The target is the TGS domain of the ribosome-binding ATPase YchF from Buchnera aphidicola subsp. Baizongia pistaciae.

Target sequence: NLITFFTAGKKEVHAWTTTNNLFIFQSVKCIHTDLSKGFIRAQVISYDDFIKYKGEKRSKELGKIRIEGKRYVICDGDIIHVLY

Starting minibinder: SIKPTAEFKGTEDQEKDYLLRFGKYGIKMGEVLEEAMEQNGEDPKEVKEVIKESKKMVKELEKLKTVSKKEYKEAEKLFLKLLRLVFKYFKNN

Predicted starting complex, target first:
């Protein structure tokens, strides 16, 4: 089924949809094929952690930002920053 | 520059579900922003207004059997505005 995730990069903030059983490098094709081809890692904050810890900076300070590789499966509400 | 390879194309039910998820997630994140700004002594007026409009939009979307292309674009634009406020603030706070 479909899930929603968010990208919050240097210049762009956007919401995206993907299927819930794809690897992240496949899911980022909806953003741009170059991101899929050149995918290395992504920062991930779960939606729940973002809400619970009150944002990205607090989540980072509490060690809740994860670095995930190509085979991560995106969870609904994930906030993702692709590192490439 | 990076641009999307394709816009989301789903069934009418899938498009409505996406917008509702986007809006509801966005509203909750906006409420976190509002609270954080108040705690820091900052004026949350703009985020309050966008949250109010977003809640109204979610209610309107919930009433629709199907979402037109125009309604989809309007809702997505509003929810993106909210999301931008949220992530701009929390990048540094």
């Amino acid at each position: 089924n479909l899930i929603t995730f968010f990208t919050a990069g240097k210049k762009e903030v956007h919401a995206w949809t993907t299927t819930n059983n794809l690897f992240i490098f496949q899911s980022v094709k909806c953003i741009h094929t170059d991101l899929s081809k050149g995918f290395i890692r992504a920062q991930v904050i779960s939606y729940d952690d973002f809400i619970k810890y009150k944002g990205e900076k607090r989540s980072k300070e509490l060690g809740k930002i994860r670095i995930e590789g190509k085979r991560y499966v995106i969870c609904d509400g994930d906030i993702i920053h692709v590192l490439y | 520059s990076i641009k999307p390879t394709a816009e989301f194309k789903g069934t009418e039910d899938q498009e409505k579900d996406y917008l509702l998820r986007f809006g509801k997630y966005g509203i909750k994140m906006g409420e976190v922003l509002e609270e954080a700004m108040e705690q820091n002594g900052e004026d949350p007026k703009e985020v309050k207004e966008v949250i109010k409009e977003s809640k109204k939009m979610v209610k309107e979307l919930e009433k629709l059997k199907t979402v037109s292309k125009k309604e989809y674009k309007e809702a997505e634009k509003l929810f993106l505005k909210l999301l931008r406020l949220v992530f701009k603030y929390f990048k540094n706070n």

All structures and binding changes here are computational predictions, with no measurements to confirm them.

## Variant 1

Q: What does M29G+E60K do to the starting design?

A: Computed binding goes up, making this the running best. In helix 1, Met29 rests against target Phe6 and Phe50, whereas glycine only grazes target Tyr47 and Ile51. The binder repositions and its N-terminus gains contacts, perhaps because removing bulk allows a different fit. Position 60, in helix 2, makes no lasting contact, but neither substitution is tested alone.

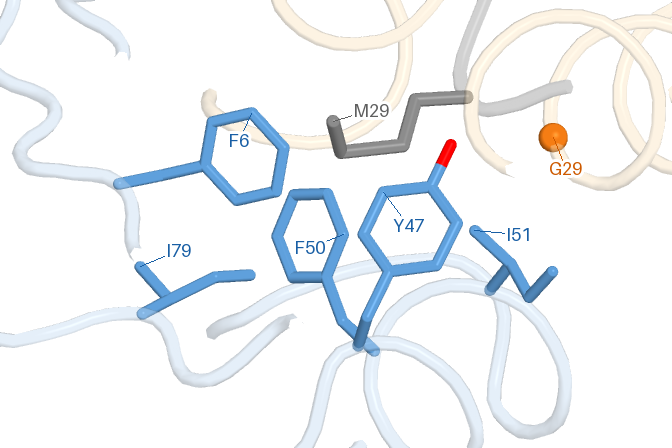
M29G near target Phe6, Tyr47, Phe50 and Ile51, with the old side chain gray, the new one orange and target residues blue. In every panel, a dashed line is a polar contact in that particular model; the discussion ignores those that don't recur across predictions.

## Variant 2

Q: How does I2T+F87I fare?

A: It is predicted to weaken binding sharply. Threonine loses the N-terminal loop's hold on target Lys11, Glu12 and Val13. In helix 3, Ile87 no longer reaches target Phe6, Ala8 or Ile79. Either loss of packing could be responsible.

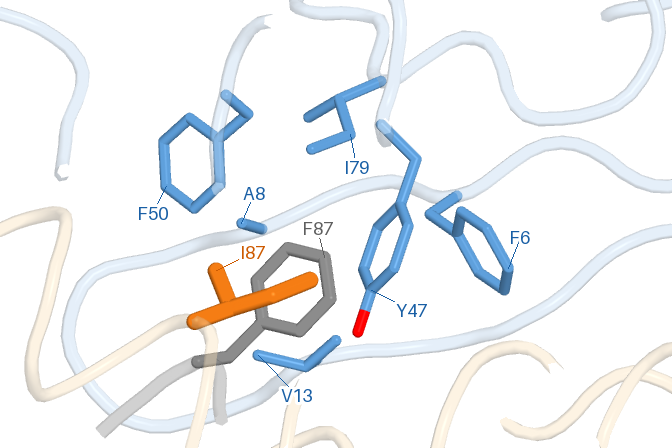
F87I among target Phe6, Ala8, Val13, Tyr47, Phe50 and Ile79.

## Variant 3

Q: What happens with T5Y+Q39E?

A: Computed binding goes down. On the binder's strand, Tyr5 keeps Thr5's backbone pairing but loses its hydrogen bond to target His14, and neighboring backbone bonds disappear. These losses may outweigh the new salt bridge from helix 1's Glu39 to target Lys54.

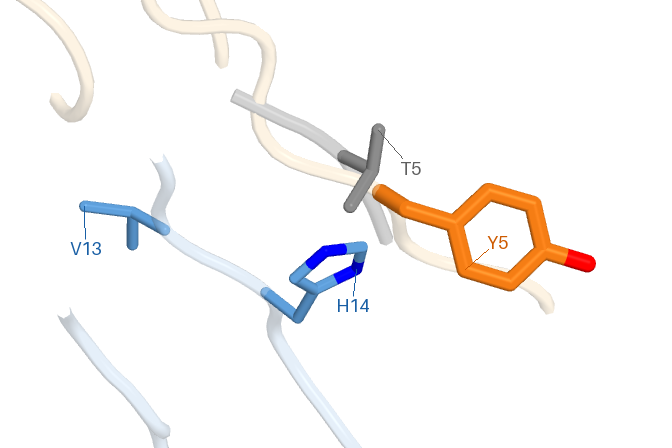
T5Y beside target Val13 and His14.

## Variant 4

Q: What is the effect of F90N+K91N in helix 3?

A: The pair is predicted to weaken binding. Asn90 still touches target Phe50, but both the backbone bond from position 90 and the salt bridge from position 91 to target Glu56 vanish. Asn91's new hydrogen bond to target Gly9 apparently does not compensate.

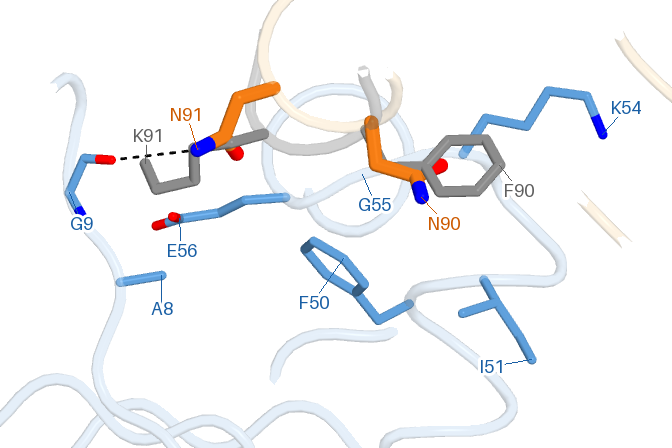
F90N+K91N near target Gly9, Phe50, Lys54 and Glu56.

## Variant 5

Q: How does K3V+F87Y compare with the running best?

A: Computed binding drops. The binder shifts, and position 3 loses its backbone pairing with target Lys11 and Val13. Tyr87 gives up target Phe6, Tyr47 and Ile79. Its hydroxyl may suit this greasy patch poorly, though the strand change could matter as much.

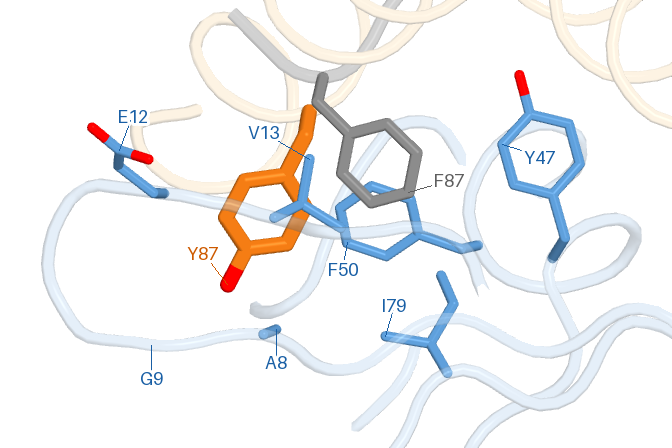
F87Y among target Ala8, Val13, Tyr47, Phe50 and Ile79.

## Variant 6

Q: What does the charge reversal K73E do in helix 3?

A: It is predicted to weaken binding. Neither side chain holds a contact with the target. The binder's N-terminal contacts rearrange, but nothing local explains the result.

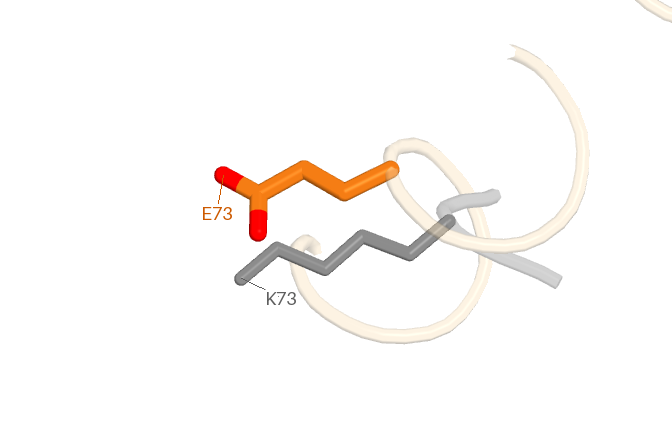
K73E, with no target residue close enough to draw.

## Variant 7

Q: What follows from Y25R in helix 1?

A: Computed binding stays about level. Tyr25 lies against target Tyr47 and hydrogen-bonds to target Asp76. Although the binder shifts, arginine keeps that packing and forms a salt bridge to the same aspartate, plausibly an even trade. Tyr25 stays.

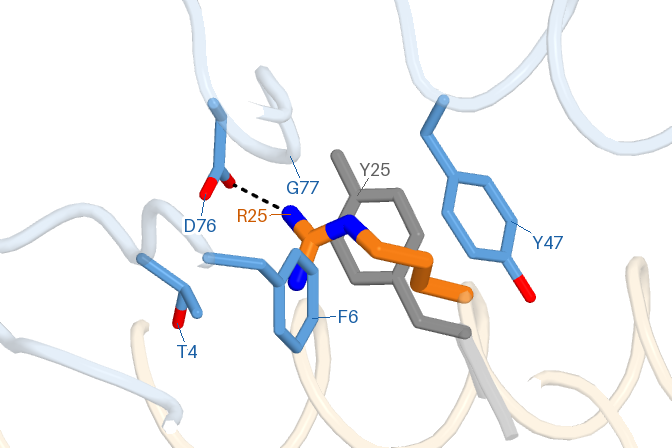
Y25R near target Phe6, Tyr47, Asp76 and Gly77.

## Variant 8

Q: How does the loop substitution K9H fare?

A: Predicted binding is essentially unchanged, and Lys9 stays. Both residues bond to target Thr17 through their backbone, which may explain why the side chain matters little.

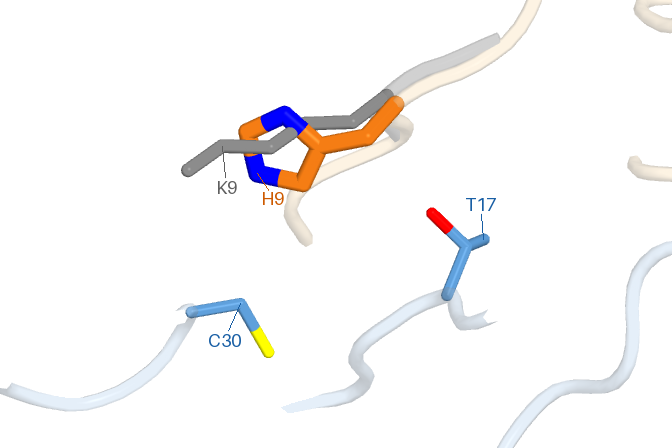
K9H near target Thr17 and Cys30.

## Variant 9

Q: What does I2F do in the N-terminal loop?

A: It is predicted to strengthen binding and joins the running best. Phe2 retains isoleucine's contacts with target Lys11, Glu12 and Val13 and also reaches target Lys10. The broader ring probably covers more of this stretch, where even charged side chains offer hydrocarbon stems to lean on.

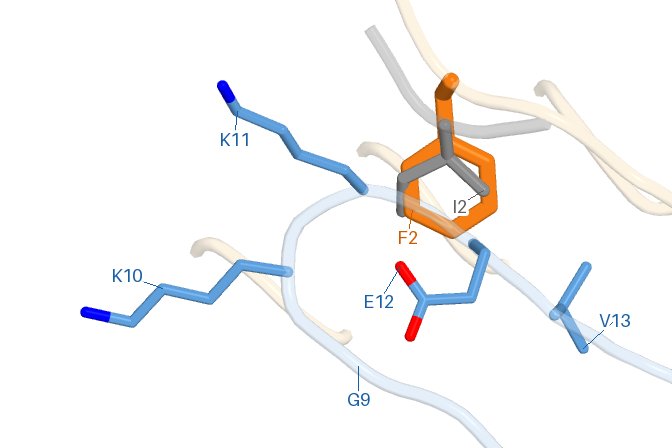
I2F beside target Lys10, Lys11, Glu12 and Val13.

## Variant 10

Q: What happens with V32A in helix 1?

A: Computed binding goes down steeply. Val32 touches target Ile51 and Lys54, while the shorter alanine reaches only the isoleucine. Binder Phe2 also loses much of its packing, so the penalty may reflect more than a local gap.

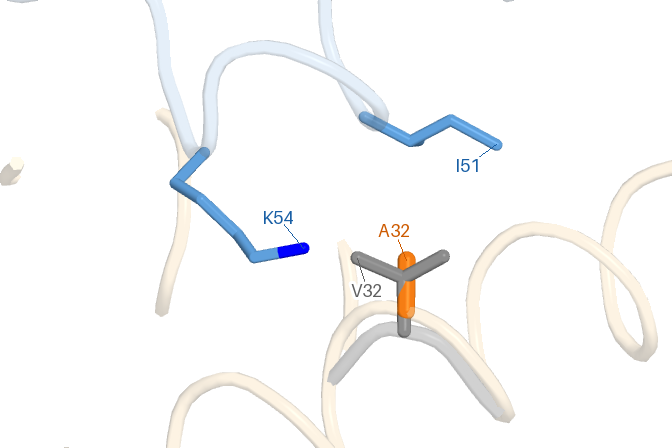
V32A beside target Ile51 and Lys54.

## Variant 11

Q: What is the effect of K91L in helix 3?

A: Leucine is predicted to weaken binding. It keeps contact with target Ala8 and adds Phe50, but loses target Gly9 and the salt bridge to Glu56. As variant 4 also suggests, a positive charge seems useful here.

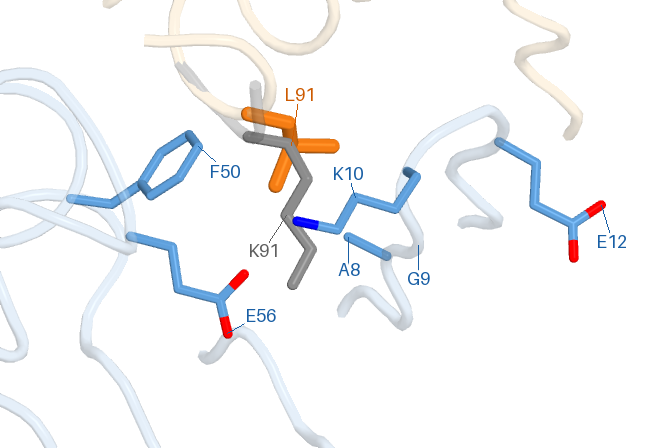
K91L near target Ala8, Gly9, Phe50 and Glu56.

## Variant 12

Q: How does T5Y+F90I fare?

A: Computed binding falls a long way. Position 5 loses its backbone pairing with target Val13 and Ala15, along with its bond to target His14. Phe90 spans target Phe50, Ile51, Lys54 and Gly55 and bonds to Glu56, whereas isoleucine retains only Phe50. The two effects cannot be separated.

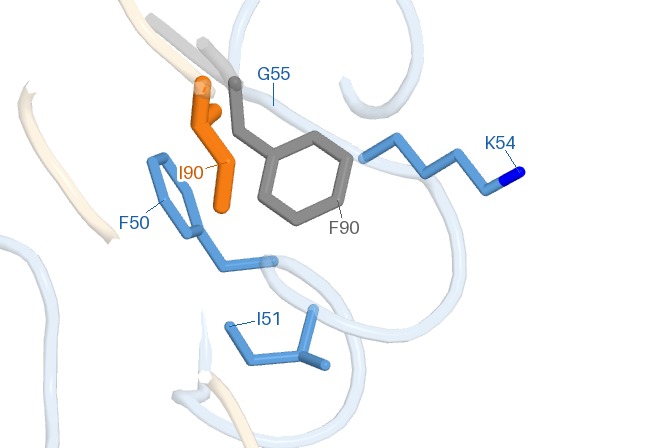
F90I near target Phe50, Ile51, Lys54 and Gly55.

## Variant 13

Q: What does Y25M do in helix 1?

A: It is predicted to weaken binding. The binder shifts, and methionine stays against target Tyr47 and Gly77 but loses the hydrogen bonds to target Asp76 and Gly77. Since arginine is tolerated here, a polar partner for that aspartate appears to matter.

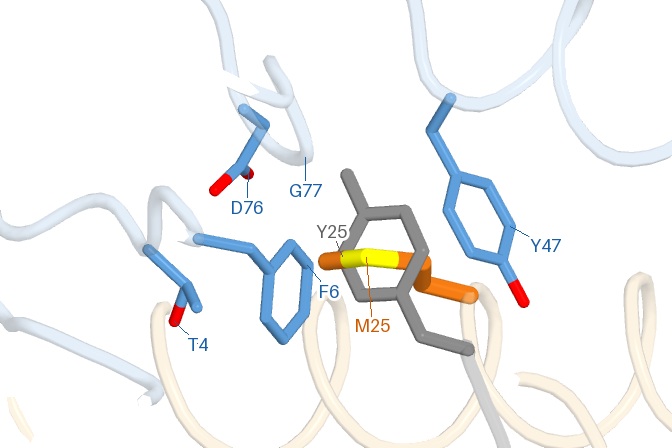
Y25M near target Phe6, Tyr47, Asp76 and Gly77.

## Variant 14

Q: What follows from P4M in the binder's strand?

A: Computed binding goes up slightly, and Met4 is carried forward. Proline only brushes target Val13, while methionine settles against both Val13 and Phe6 of the target. Its longer, flexible side chain probably fills this hydrophobic surface better.

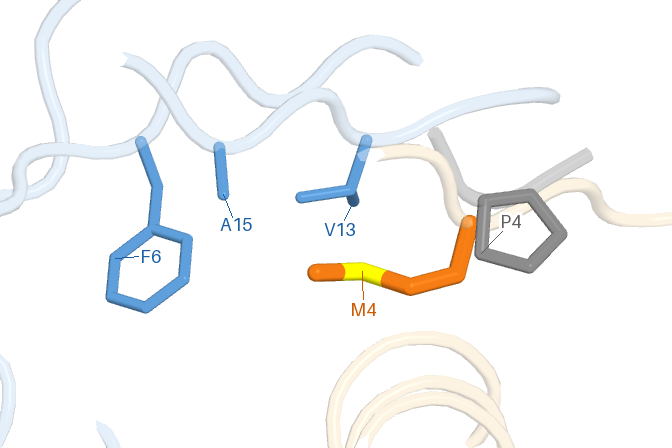
P4M beside target Phe6, Val13 and Ala15.

## Variant 15

Q: What happens with E7Q, just past the strand?

A: Computed binding hardly moves, so Glu7 stays. Either residue makes the same backbone bond to target Ala15, which needs no side-chain charge. Binder Arg21 loses its salt bridge to target Asp76 at no evident cost.

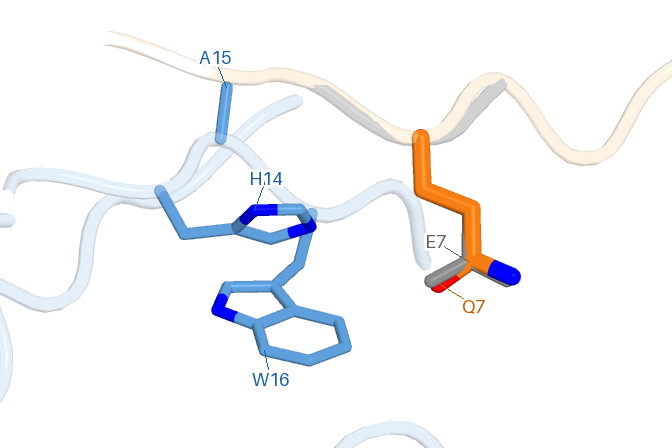
E7Q near target His14, Ala15 and Trp16.

## Variant 16

Q: How does E12D+V32A fare in helix 1?

A: Predicted binding is about the same, and neither substitution is kept. Binder position 12 has no stable contact before or after. Unlike in variant 10, Val32 now touches only target Ile51, which alanine also reaches. That may explain the different outcome, although a contribution from E12D cannot be excluded.

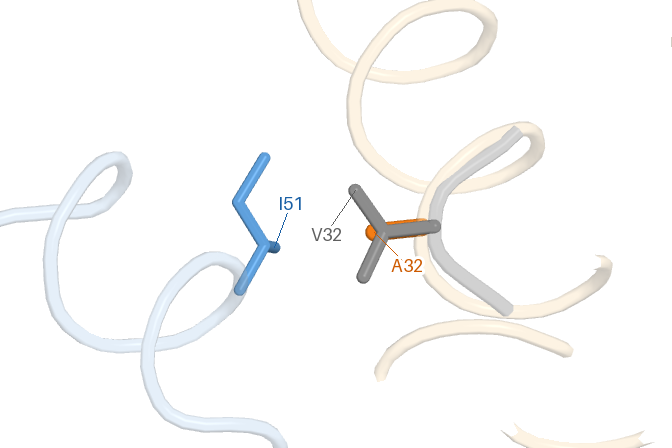
V32A beside target Ile51.

## Variant 17

Q: What is the effect of F2D+F90Y?

A: Computed binding goes down. Asp2 merely skims target Lys10 and Lys11, giving up the ring's broad packing. Tyr90 keeps phenylalanine's packing partners but loses the backbone bond to target Glu56. Either change may contribute.

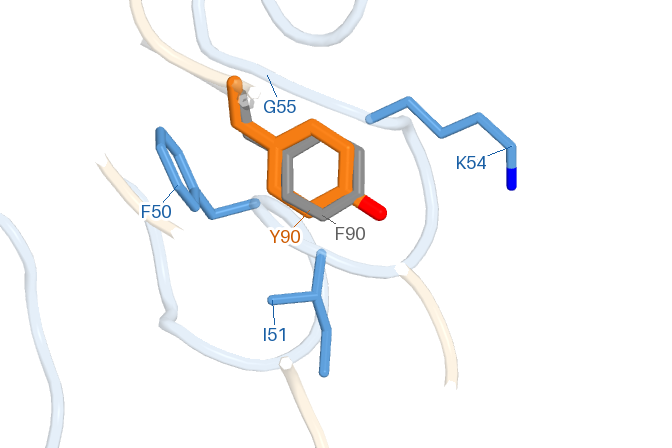
F90Y near target Phe50, Ile51, Lys54 and Gly55.

## The overall best

Variant 14, carrying I2F+P4M+M29G+E60K, is the best design, with computed binding far above that of the start and a confidently predicted interface.

Final sequence: SFKMTAEFKGTEDQEKDYLLRFGKYGIKGGEVLEEAMEQNGEDPKEVKEVIKESKKMVKKLEKLKTVSKKEYKEAEKLFLKLLRLVFKYFKNN

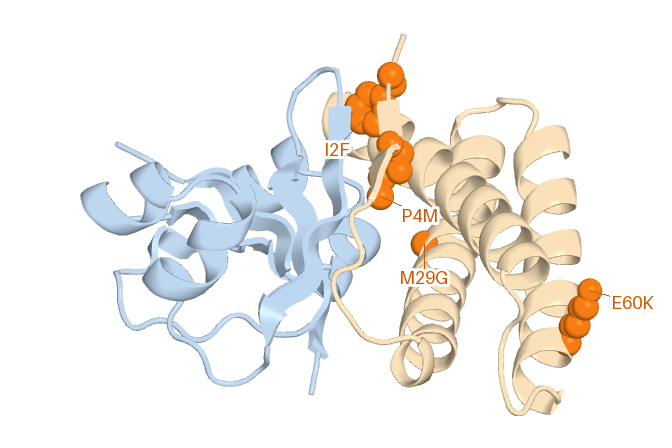
The final complex, with the target pale blue, the binder pale orange and side chains that differ from the start as orange spheres.

## What this target wants

The predictions favor a binder strand that pairs with the backbone of target Lys11, Val13 and Ala15. Along that segment, they prefer an aromatic ring at binder position 2 and, slightly, methionine at 4. Thr5 adds a hydrogen bond to target His14.

In helix 1, position 25 does best with a side chain that both packs and offers target Asp76 a polar partner, as tyrosine and arginine do. Valine is safer than alanine at 32. Glycine at 29 is favored, though only tested together with Lys60.

In helix 3, Phe87 and Phe90 cover the hydrophobic surface around target Phe50, while Lys91 pairs with target Glu56. The predictions argue against removing that charge or reversing the one at binder position 73. They also disfavor small polar residues at 2, tyrosine at 5, and the tested replacements for Phe87 and Phe90, though that evidence comes entirely from paired substitutions.